Researcher: Two chains are in play. The target is small ribosomal subunit protein cS23, from a eukaryote, and the stretch shown may be only one domain of it.

Target sequence: MQKFVWKVVCLENKIAICLDQQLADKTSPVTEYFFWPQSDAWDELNKLLESKPWITLSNRIFVLNILTDLINYWDEKKSFDQSDWPLLKEKFPDVVFIYIK

The binder is a nanobody, and this version is the first baseline.

Starting binder sequence: QVQLVESGGGLVQAGGSLKVSCAASGRAFKRLAMAWFRQAPGKEREFVSGIGVLGQTSYADSVKGRFTISRDNTKNTVSLQMDSLKPEDTAVYYCAALLWTNLDIRDPSNMNYWGQGTQVTVSS

A model of the two together, with the target as the first chain:
Amino acid sequence: MQKFVWKVVCLENKIAICLDQQLADKTSPVTEYFFWPQSDAWDELNKLLESKPWITLSNRIFVLNILTDLINYWDEKKSFDQSDWPLLKEKFPDVVFIYIK
Amino acid sequence: QVQLVESGGGLVQAGGSLKVSCAASGRAFKRLAMAWFRQAPGKEREFVSGIGVLGQTSYADSVKGRFTISRDNTKNTVSLQMDSLKPEDTAVYYCAALLWTNLDIRDPSNMNYWGQGTQVTVSS
Repeated sequence: MQKFVWKVVCLENKIAICLDQQLADKTSPVTEYFFWPQSDAWDELNKLLESKPWITLSNRIFVLNILTDLINYWDEKKSFDQSDWPLLKEKFPDVVFIYIK
Repeated sequence: QVQLVESGGGLVQAGGSLKVSCAASGRAFKRLAMAWFRQAPGKEREFVSGIGVLGQTSYADSVKGRFTISRDNTKNTVSLQMDSLKPEDTAVYYCAALLWTNLDIRDPSNMNYWGQGTQVTVSS
């Protein structure tokens, strides 16, 4: 069935977040990237997801819950360093984390 | 990091109505599940009502049909409208917030932030 995947680019003092859709063996963007905390990525992504009628309410709740927990976790830590990778993968197995050196 | 301040408590006669409100600080409010708990003298704090990030509500059985929880994300407030009040509703009412979407909103030990409480007294 249809699968949604959060992608998070881990940068110095911020993260950039977008949602992709996986169909068969291909991935296509659902949203562009939004930044946290310098911009309100949670609010922007929530509004975009609400505006897409093909996303069912249950799928929107599912992906938004992951986004909510992710952003709250970032706000507690204030950074996602590469040393955090094993714990991030354990806490957020459905999220793809990308590090740019 | 989040501060919660309740207001609207007071004295009301049985059968009456009262609205308590909770104001929250900061941008995090939209991402918080919010709950009301209450504590009568000599009793443990008990769940009254909760409201999730997308507005999904829950109520303790003892208040269903009488109490209505709502949230206003533009004012950063959560409110509890209490109708058909009974003397057994007398308690200090606490606003609480939960960060984590996978934890049970009914369990006070899961709450991350608490308000100071507001007294509601229902006279017979």

Modeller: Residues are numbered sequentially along each chain as shown, not by an antibody scheme. The structures and the outcomes discussed here are all computed, and no binding has been tested in the laboratory.

Researcher: Where does the starting binder sit?

Modeller: It is modelled on a largely helical face of the target. In the binder's CDR1, R27 and K30 reach target residues W36, P37, W42 and D43, while R31 lies against W36, W42 and I71, hydrogen-bonds to N72 and forms a salt bridge with D75. In CDR2, V53 touches W42, and L54 sits on I61 and L64. In CDR3, L99, W100 and T101 cover a stretch from N65 to E76. The target therefore offers greasy and aromatic patches with several acids close by.

Researcher: Trial 1 changes two CDR1 residues of the binder, R27G + K30R. What happens?

Modeller: The pair is predicted to be deleterious, so the baseline stays as it is. Before the edits, R27 rests on the target's W36 and hydrogen-bonds to the backbone of P37, while K30 touches W42 and pairs with D43. Afterwards, neither new residue has a dependable position in the model. Glycine has no side chain to replace arginine's contacts, which probably hurts, but the pair can't show how much K30R contributes.

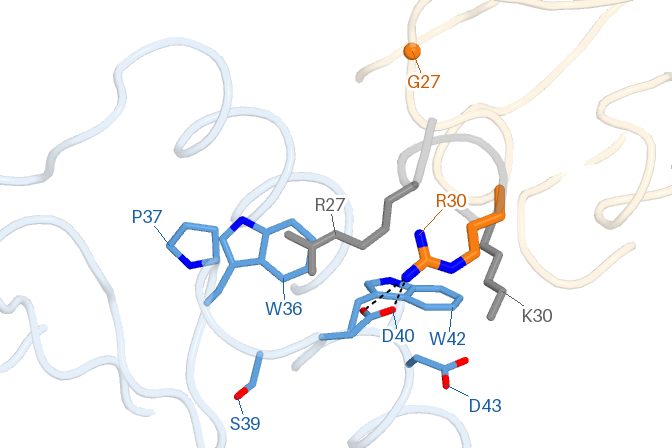
Close-up of R27G + K30R, with the old side chains gray, the new ones orange and the target's residues, including W36, P37, W42 and D43, blue. In every panel, a dashed line is a polar contact in that particular model; the text goes by what most predictions agree on, which may be fewer bonds.

Researcher: Trial 2 is R31K, also in CDR1. It keeps the positive charge. Is that enough?

Modeller: Apparently not: predicted affinity is lower, and R31 stays in the baseline. The arginine touches the target's W36, W42 and I71, hydrogen-bonds to N72 and pairs with D75. The model can't place K31 reliably. Lysine carries the same charge on a smaller polar group, so it may not be able to serve all those partners at once.

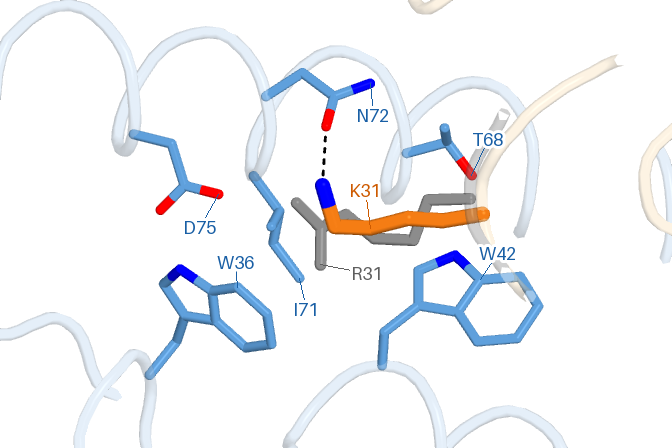
Close-up of R31K, with target residues W36, W42, I71, N72 and D75.

Researcher: Trial 3 joins a CDR2 edit to a CDR3 edit, L54F + L99R. How does the pair do?

Modeller: It is predicted to be strongly beneficial, and both edits enter the baseline. F54 now lies against the target's W42 and L64, where L54 had I61 and L64. R99 keeps the backbone hydrogen bond to N72 and extends its contact to E76. Elsewhere, K30 gains a salt bridge with D40, while R27 loses its bond to P37. An aromatic ring near W42 and a positive charge near E76 both make chemical sense, but the trial doesn't separate their shares.

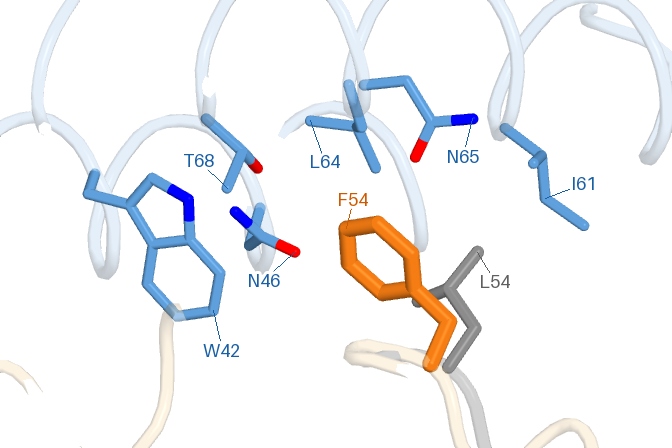
Close-up of L54F, with target residues W42, I61, L64 and N65 among those drawn.

Researcher: Trial 4 starts from that new baseline and edits neighbours in CDR3, R99L + W100V. What is the result?

Modeller: Predicted affinity is much lower, so R99 and W100 both stay. L99 still touches the target's N72 and E76 and keeps the backbone hydrogen bond. The visible loss is at position 100: W100 covers D69, Y73 and F92, while V100 has only a marginal contact with D69. Valine is much smaller than tryptophan, which likely matters, though losing the charge at 99 may add to the damage.

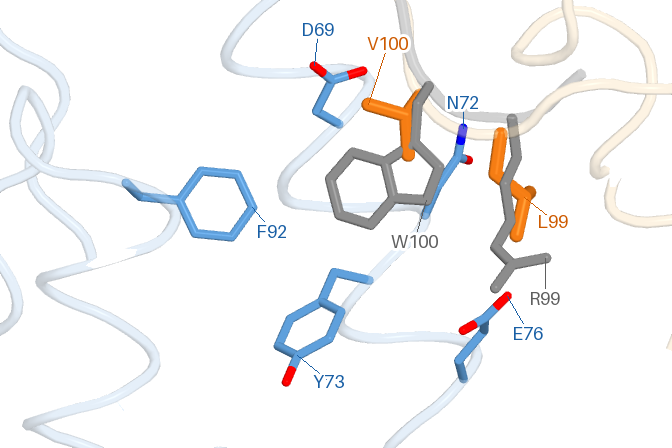
Close-up of R99L + W100V, with target residues D69, N72, Y73, E76 and F92.

Researcher: Trial 5 is N102Y, a little further along CDR3. Does a larger side chain help there?

Modeller: Yes, this edit is predicted to be beneficial, and Y102 joins the baseline. N102 makes only slight contact with the target's D69, whereas Y102 rests firmly against it. The binder's W100 also shifts, regaining N72 and giving up F92. The likely gain is the extra surface that tyrosine brings to the edge of the site.

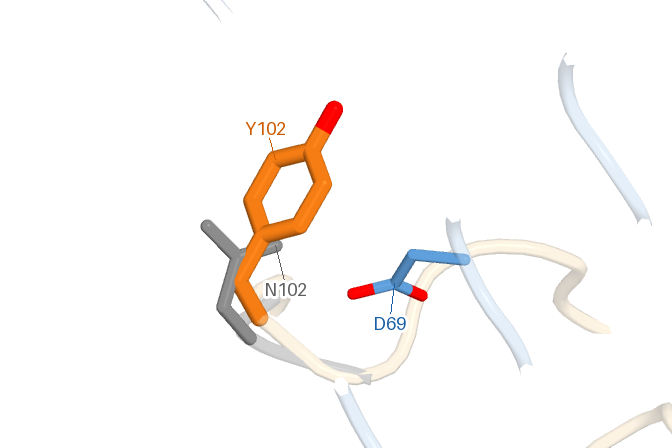
Close-up of N102Y, with target residue D69.

Researcher: Trial 6 is G52Q in CDR2. What does the glutamine reach?

Modeller: Nothing on the target that lasts, yet the edit is predicted to be beneficial and Q52 is carried forward. G52 has no steady contact either, so the contacts don't explain the improvement.

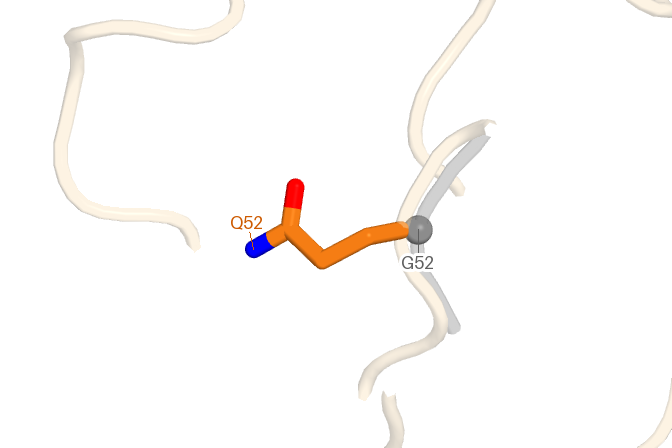
Close-up of G52Q, with no target residue close enough to be drawn.

Researcher: Trial 7 returns to CDR1 with R27F + R31V. How does it compare with the updated baseline?

Modeller: It is predicted to be strongly deleterious, and neither edit is kept. By now R27 only grazes the target's W36 and P37. R31 does far more: it touches W36, W42 and I71, bonds to N72 through both backbone and side chain, and pairs with D75. Neither replacement has a trustworthy position. Valine can't form a salt bridge, which is a probable cause, but this pair alone doesn't prove it.

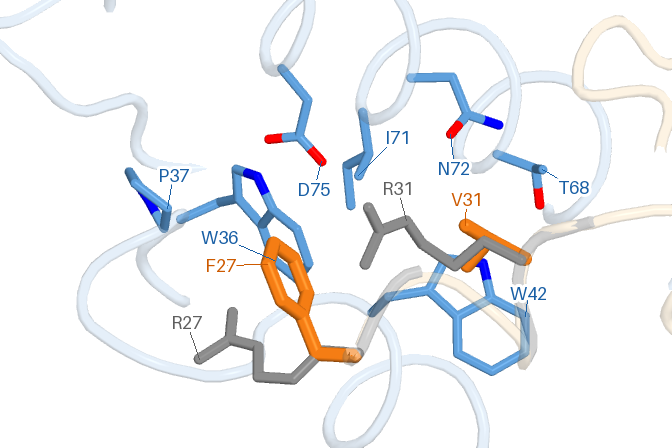
Close-up of R27F + R31V, with target residues W36, P37, W42, I71, N72 and D75 among those drawn.

Researcher: Trial 8 is F54L + R99K, which puts leucine back at 54 and swaps one positive residue for another at 99. Does that matter?

Modeller: The pair is predicted to be neutral, so the baseline keeps F54 and R99. F54 touches the target's W42, N46, L64 and N65; L54 turns to R60, I61 and L64 instead. K99 preserves both the backbone hydrogen bond to N72 and the salt bridge with E76. Similar chemistry at both positions may account for the small net effect, although two opposing effects could also cancel.

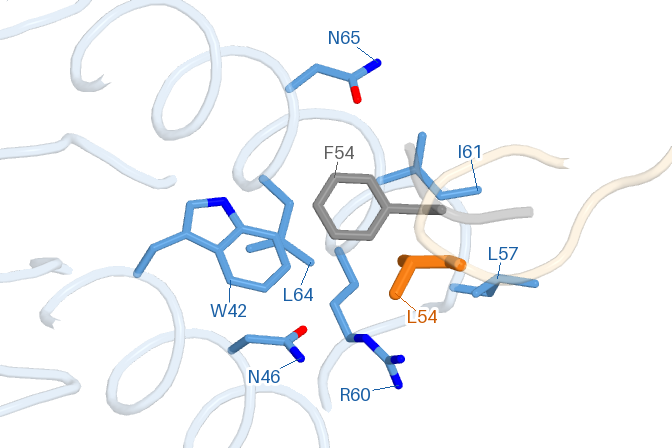
Close-up of F54L, with target residues W42, N46, R60, I61, L64 and N65 among those drawn.

Researcher: Trial 9 is V53I in CDR2, a slightly bulkier greasy residue. What does the model say?

Modeller: Predicted affinity is lower, and V53 remains. I53 keeps the contact with the target's W42 and even adds T68, while neighbouring F54 trades N65 for I61. That contact list doesn't account for the loss. The extra bulk may fit poorly, but this is only a guess.

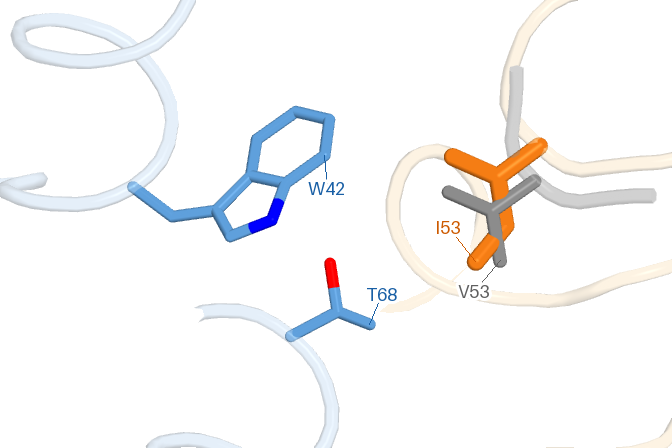
Close-up of V53I, with target residues W42 and T68.

Researcher: Trial 10 takes on two CDR3 residues, W100N + T101R. Can a new charge near D69 make up for the tryptophan?

Modeller: No, the pair is predicted to be strongly deleterious, and the baseline is unchanged. W100 touches the target's D69, N72 and Y73; N100 holds on to none of them. R101 does form a salt bridge with D69, but it loses T68 and both of T101's hydrogen bonds to D69. Swapping a large aromatic for a small polar residue probably costs a good deal, though the two edits can't be told apart here.

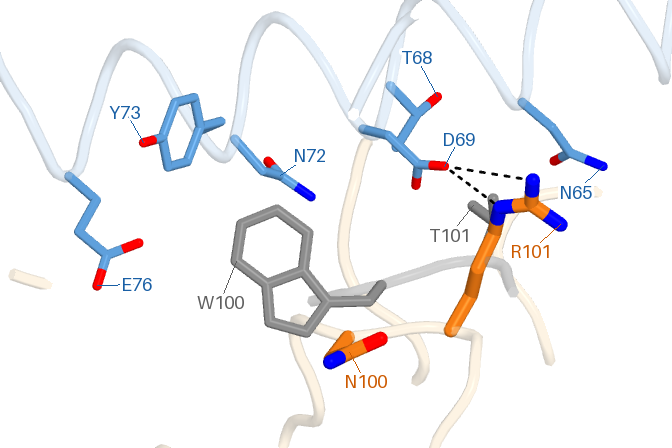
Close-up of W100N + T101R, with target residues N65, T68, D69, N72, Y73 and E76.

Researcher: Trial 11 tests CDR1's R27T on its own. Is that arginine needed?

Modeller: It seems not to be, in this baseline: the edit is predicted to be neutral, and R27 is simply retained. R27 has only a light touch on the target's W36 and P37, and T27 has no steady contact. With so little to lose, a flat result is reasonable.

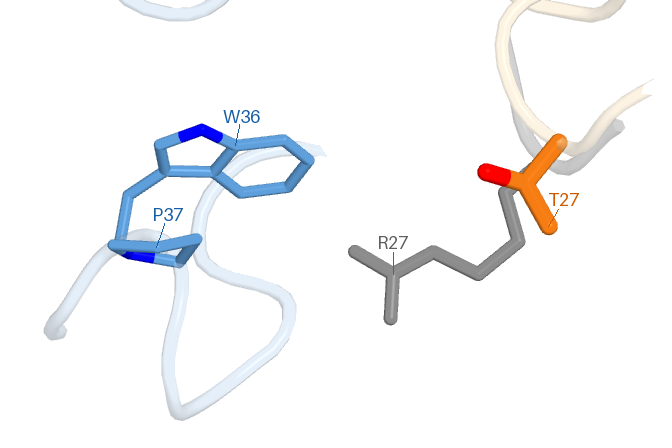
Close-up of R27T, with target residues W36 and P37.

Researcher: Trial 12 is R31V without any partner. What does it show?

Modeller: By itself, the edit is predicted to be strongly deleterious, so R31 stays. The model loses a reliable placement for the residue that met the target's W36, W42, I71, N72 and D75. Valine has neither charge nor a polar side chain to offer N72 and D75. This also shows that R31V is enough to cause a large predicted loss without R27F.

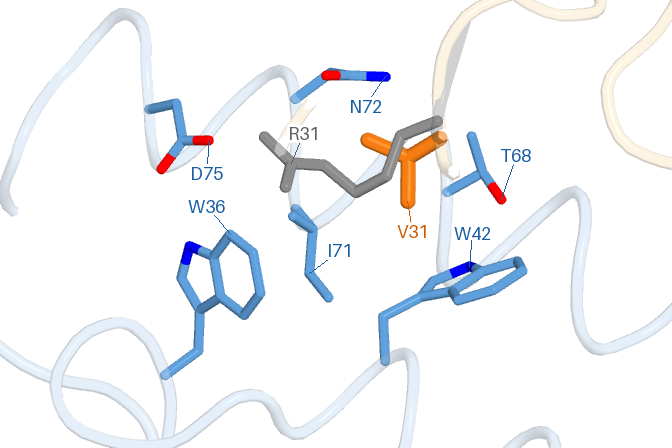
Close-up of R31V, with target residues W36, W42, I71, N72 and D75 among those drawn.

Researcher: Trial 13 puts proline at the same CDR1 position, R31P. And the outcome?

Modeller: Much lower predicted affinity, and the baseline doesn't move. P31 has no well-defined place against the target. Like valine, proline is uncharged and can't replace the salt bridge to D75, which is the likeliest reason.

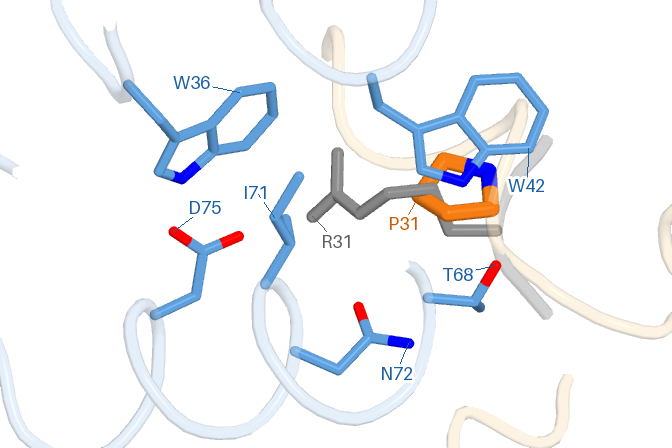
Close-up of R31P, with target residues W36, W42, I71, N72 and D75 among those drawn.

Researcher: Trial 14 is R31S, which is small but polar. Does polarity rescue the position?

Modeller: It doesn't; the edit is predicted to be strongly deleterious and is not adopted. S31 can't be positioned with confidence either. Serine could hydrogen-bond in principle, but it is short and uncharged, so it probably can't stand in for arginine's reach and its pairing with D75.

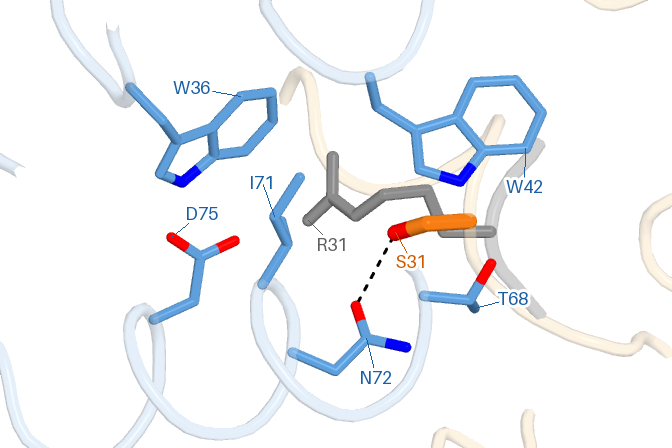
Close-up of R31S, with target residues W36, W42, I71, N72 and D75 among those drawn.

Researcher: Trial 15 is T101I in CDR3. What changes at D69?

Modeller: The edit is predicted to be strongly deleterious, and T101 is kept. T101 touches the target's N65, T68 and D69 and bonds to D69 through both backbone and side chain. I101 keeps N65, T68 and the backbone bond, but not the side-chain bond or the packing against D69. Isoleucine has no hydroxyl, which likely explains much of the drop.

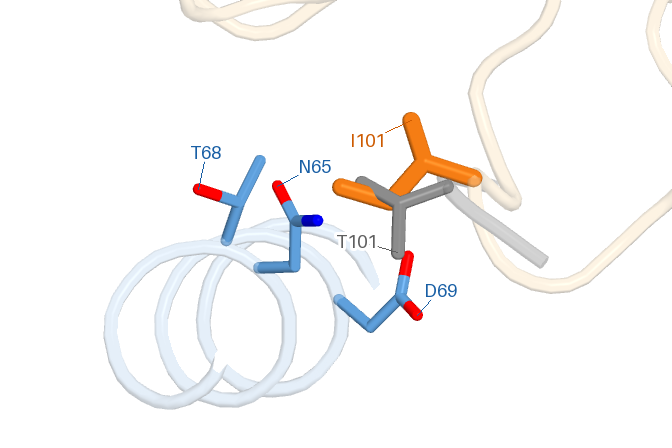
Close-up of T101I, with target residues N65, T68 and D69.

Researcher: Trial 16 is T101V, much closer to threonine in size. Is the result any different?

Modeller: No, predicted affinity is again much lower, and T101 stays. V101 retains every contact with the target's N65, T68 and D69, along with the backbone bond. Only the side-chain hydrogen bond to D69 disappears, so the missing hydroxyl is the natural suspect.

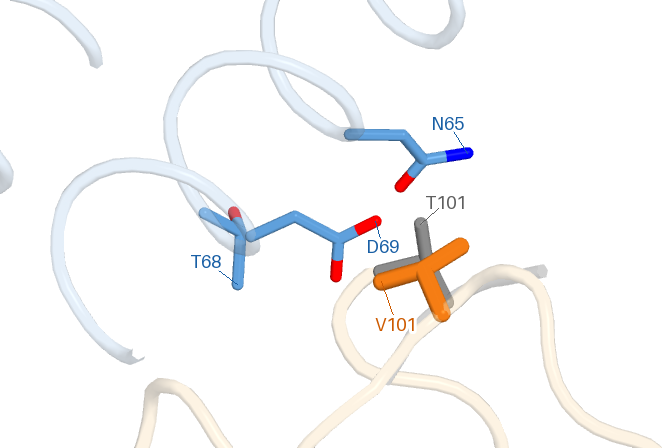
Close-up of T101V, with target residues N65, T68 and D69.

Researcher: Which design stands as the overall best?

Modeller: The baseline after trial 6, which is the start plus L54F, L99R, N102Y and G52Q. Its predicted affinity is much higher than the start's.

Final binder sequence: QVQLVESGGGLVQAGGSLKVSCAASGRAFKRLAMAWFRQAPGKEREFVSGIQVFGQTSYADSVKGRFTISRDNTKNTVSLQMDSLKPEDTAVYYCAALRWTYLDIRDPSNMNYWGQGTQVTVSS

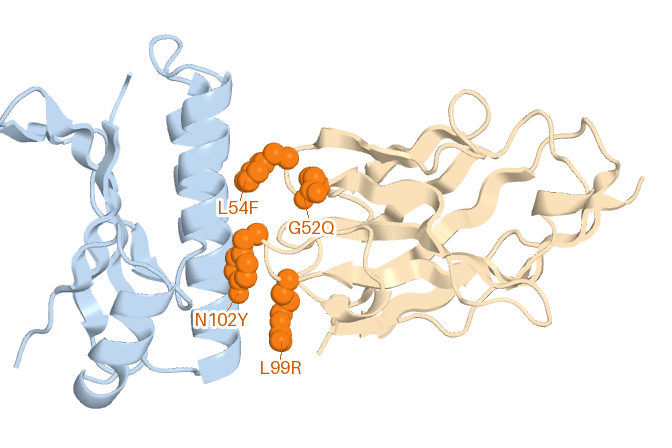
The whole final complex, with the target pale blue, the binder pale orange and the side chains that differ from the start shown as orange spheres.

Researcher: So what does this target want from a binder?

Modeller: The predictions favor arginine at 31 most clearly. It meets the aromatic W36 and W42 as well as N72 and the acidic D75, and lysine, valine, proline and serine all fare worse. They also favor threonine at 101, small and with a hydroxyl for D69, since isoleucine and valine each cost a lot.

At 100, a large aromatic looks valuable, though both replacements were tried alongside other edits. At 54 and 99, a greasy side chain near W42 and L64 and a positive one near E76 look suitable. Phenylalanine with arginine does about as well as leucine with lysine, and the separate shares remain unknown. Tyrosine at 102 helps by covering D69.

Researcher: And what should be avoided?

Modeller: Removing the charge at 31, removing the hydroxyl at 101, or adding bulk at 53, where isoleucine does worse than valine. Position 27 appears tolerant in the later baseline, while K30, which pairs with D40 and D43, was never tested alone. Glutamine at 52 is favored for reasons the contacts don't reveal.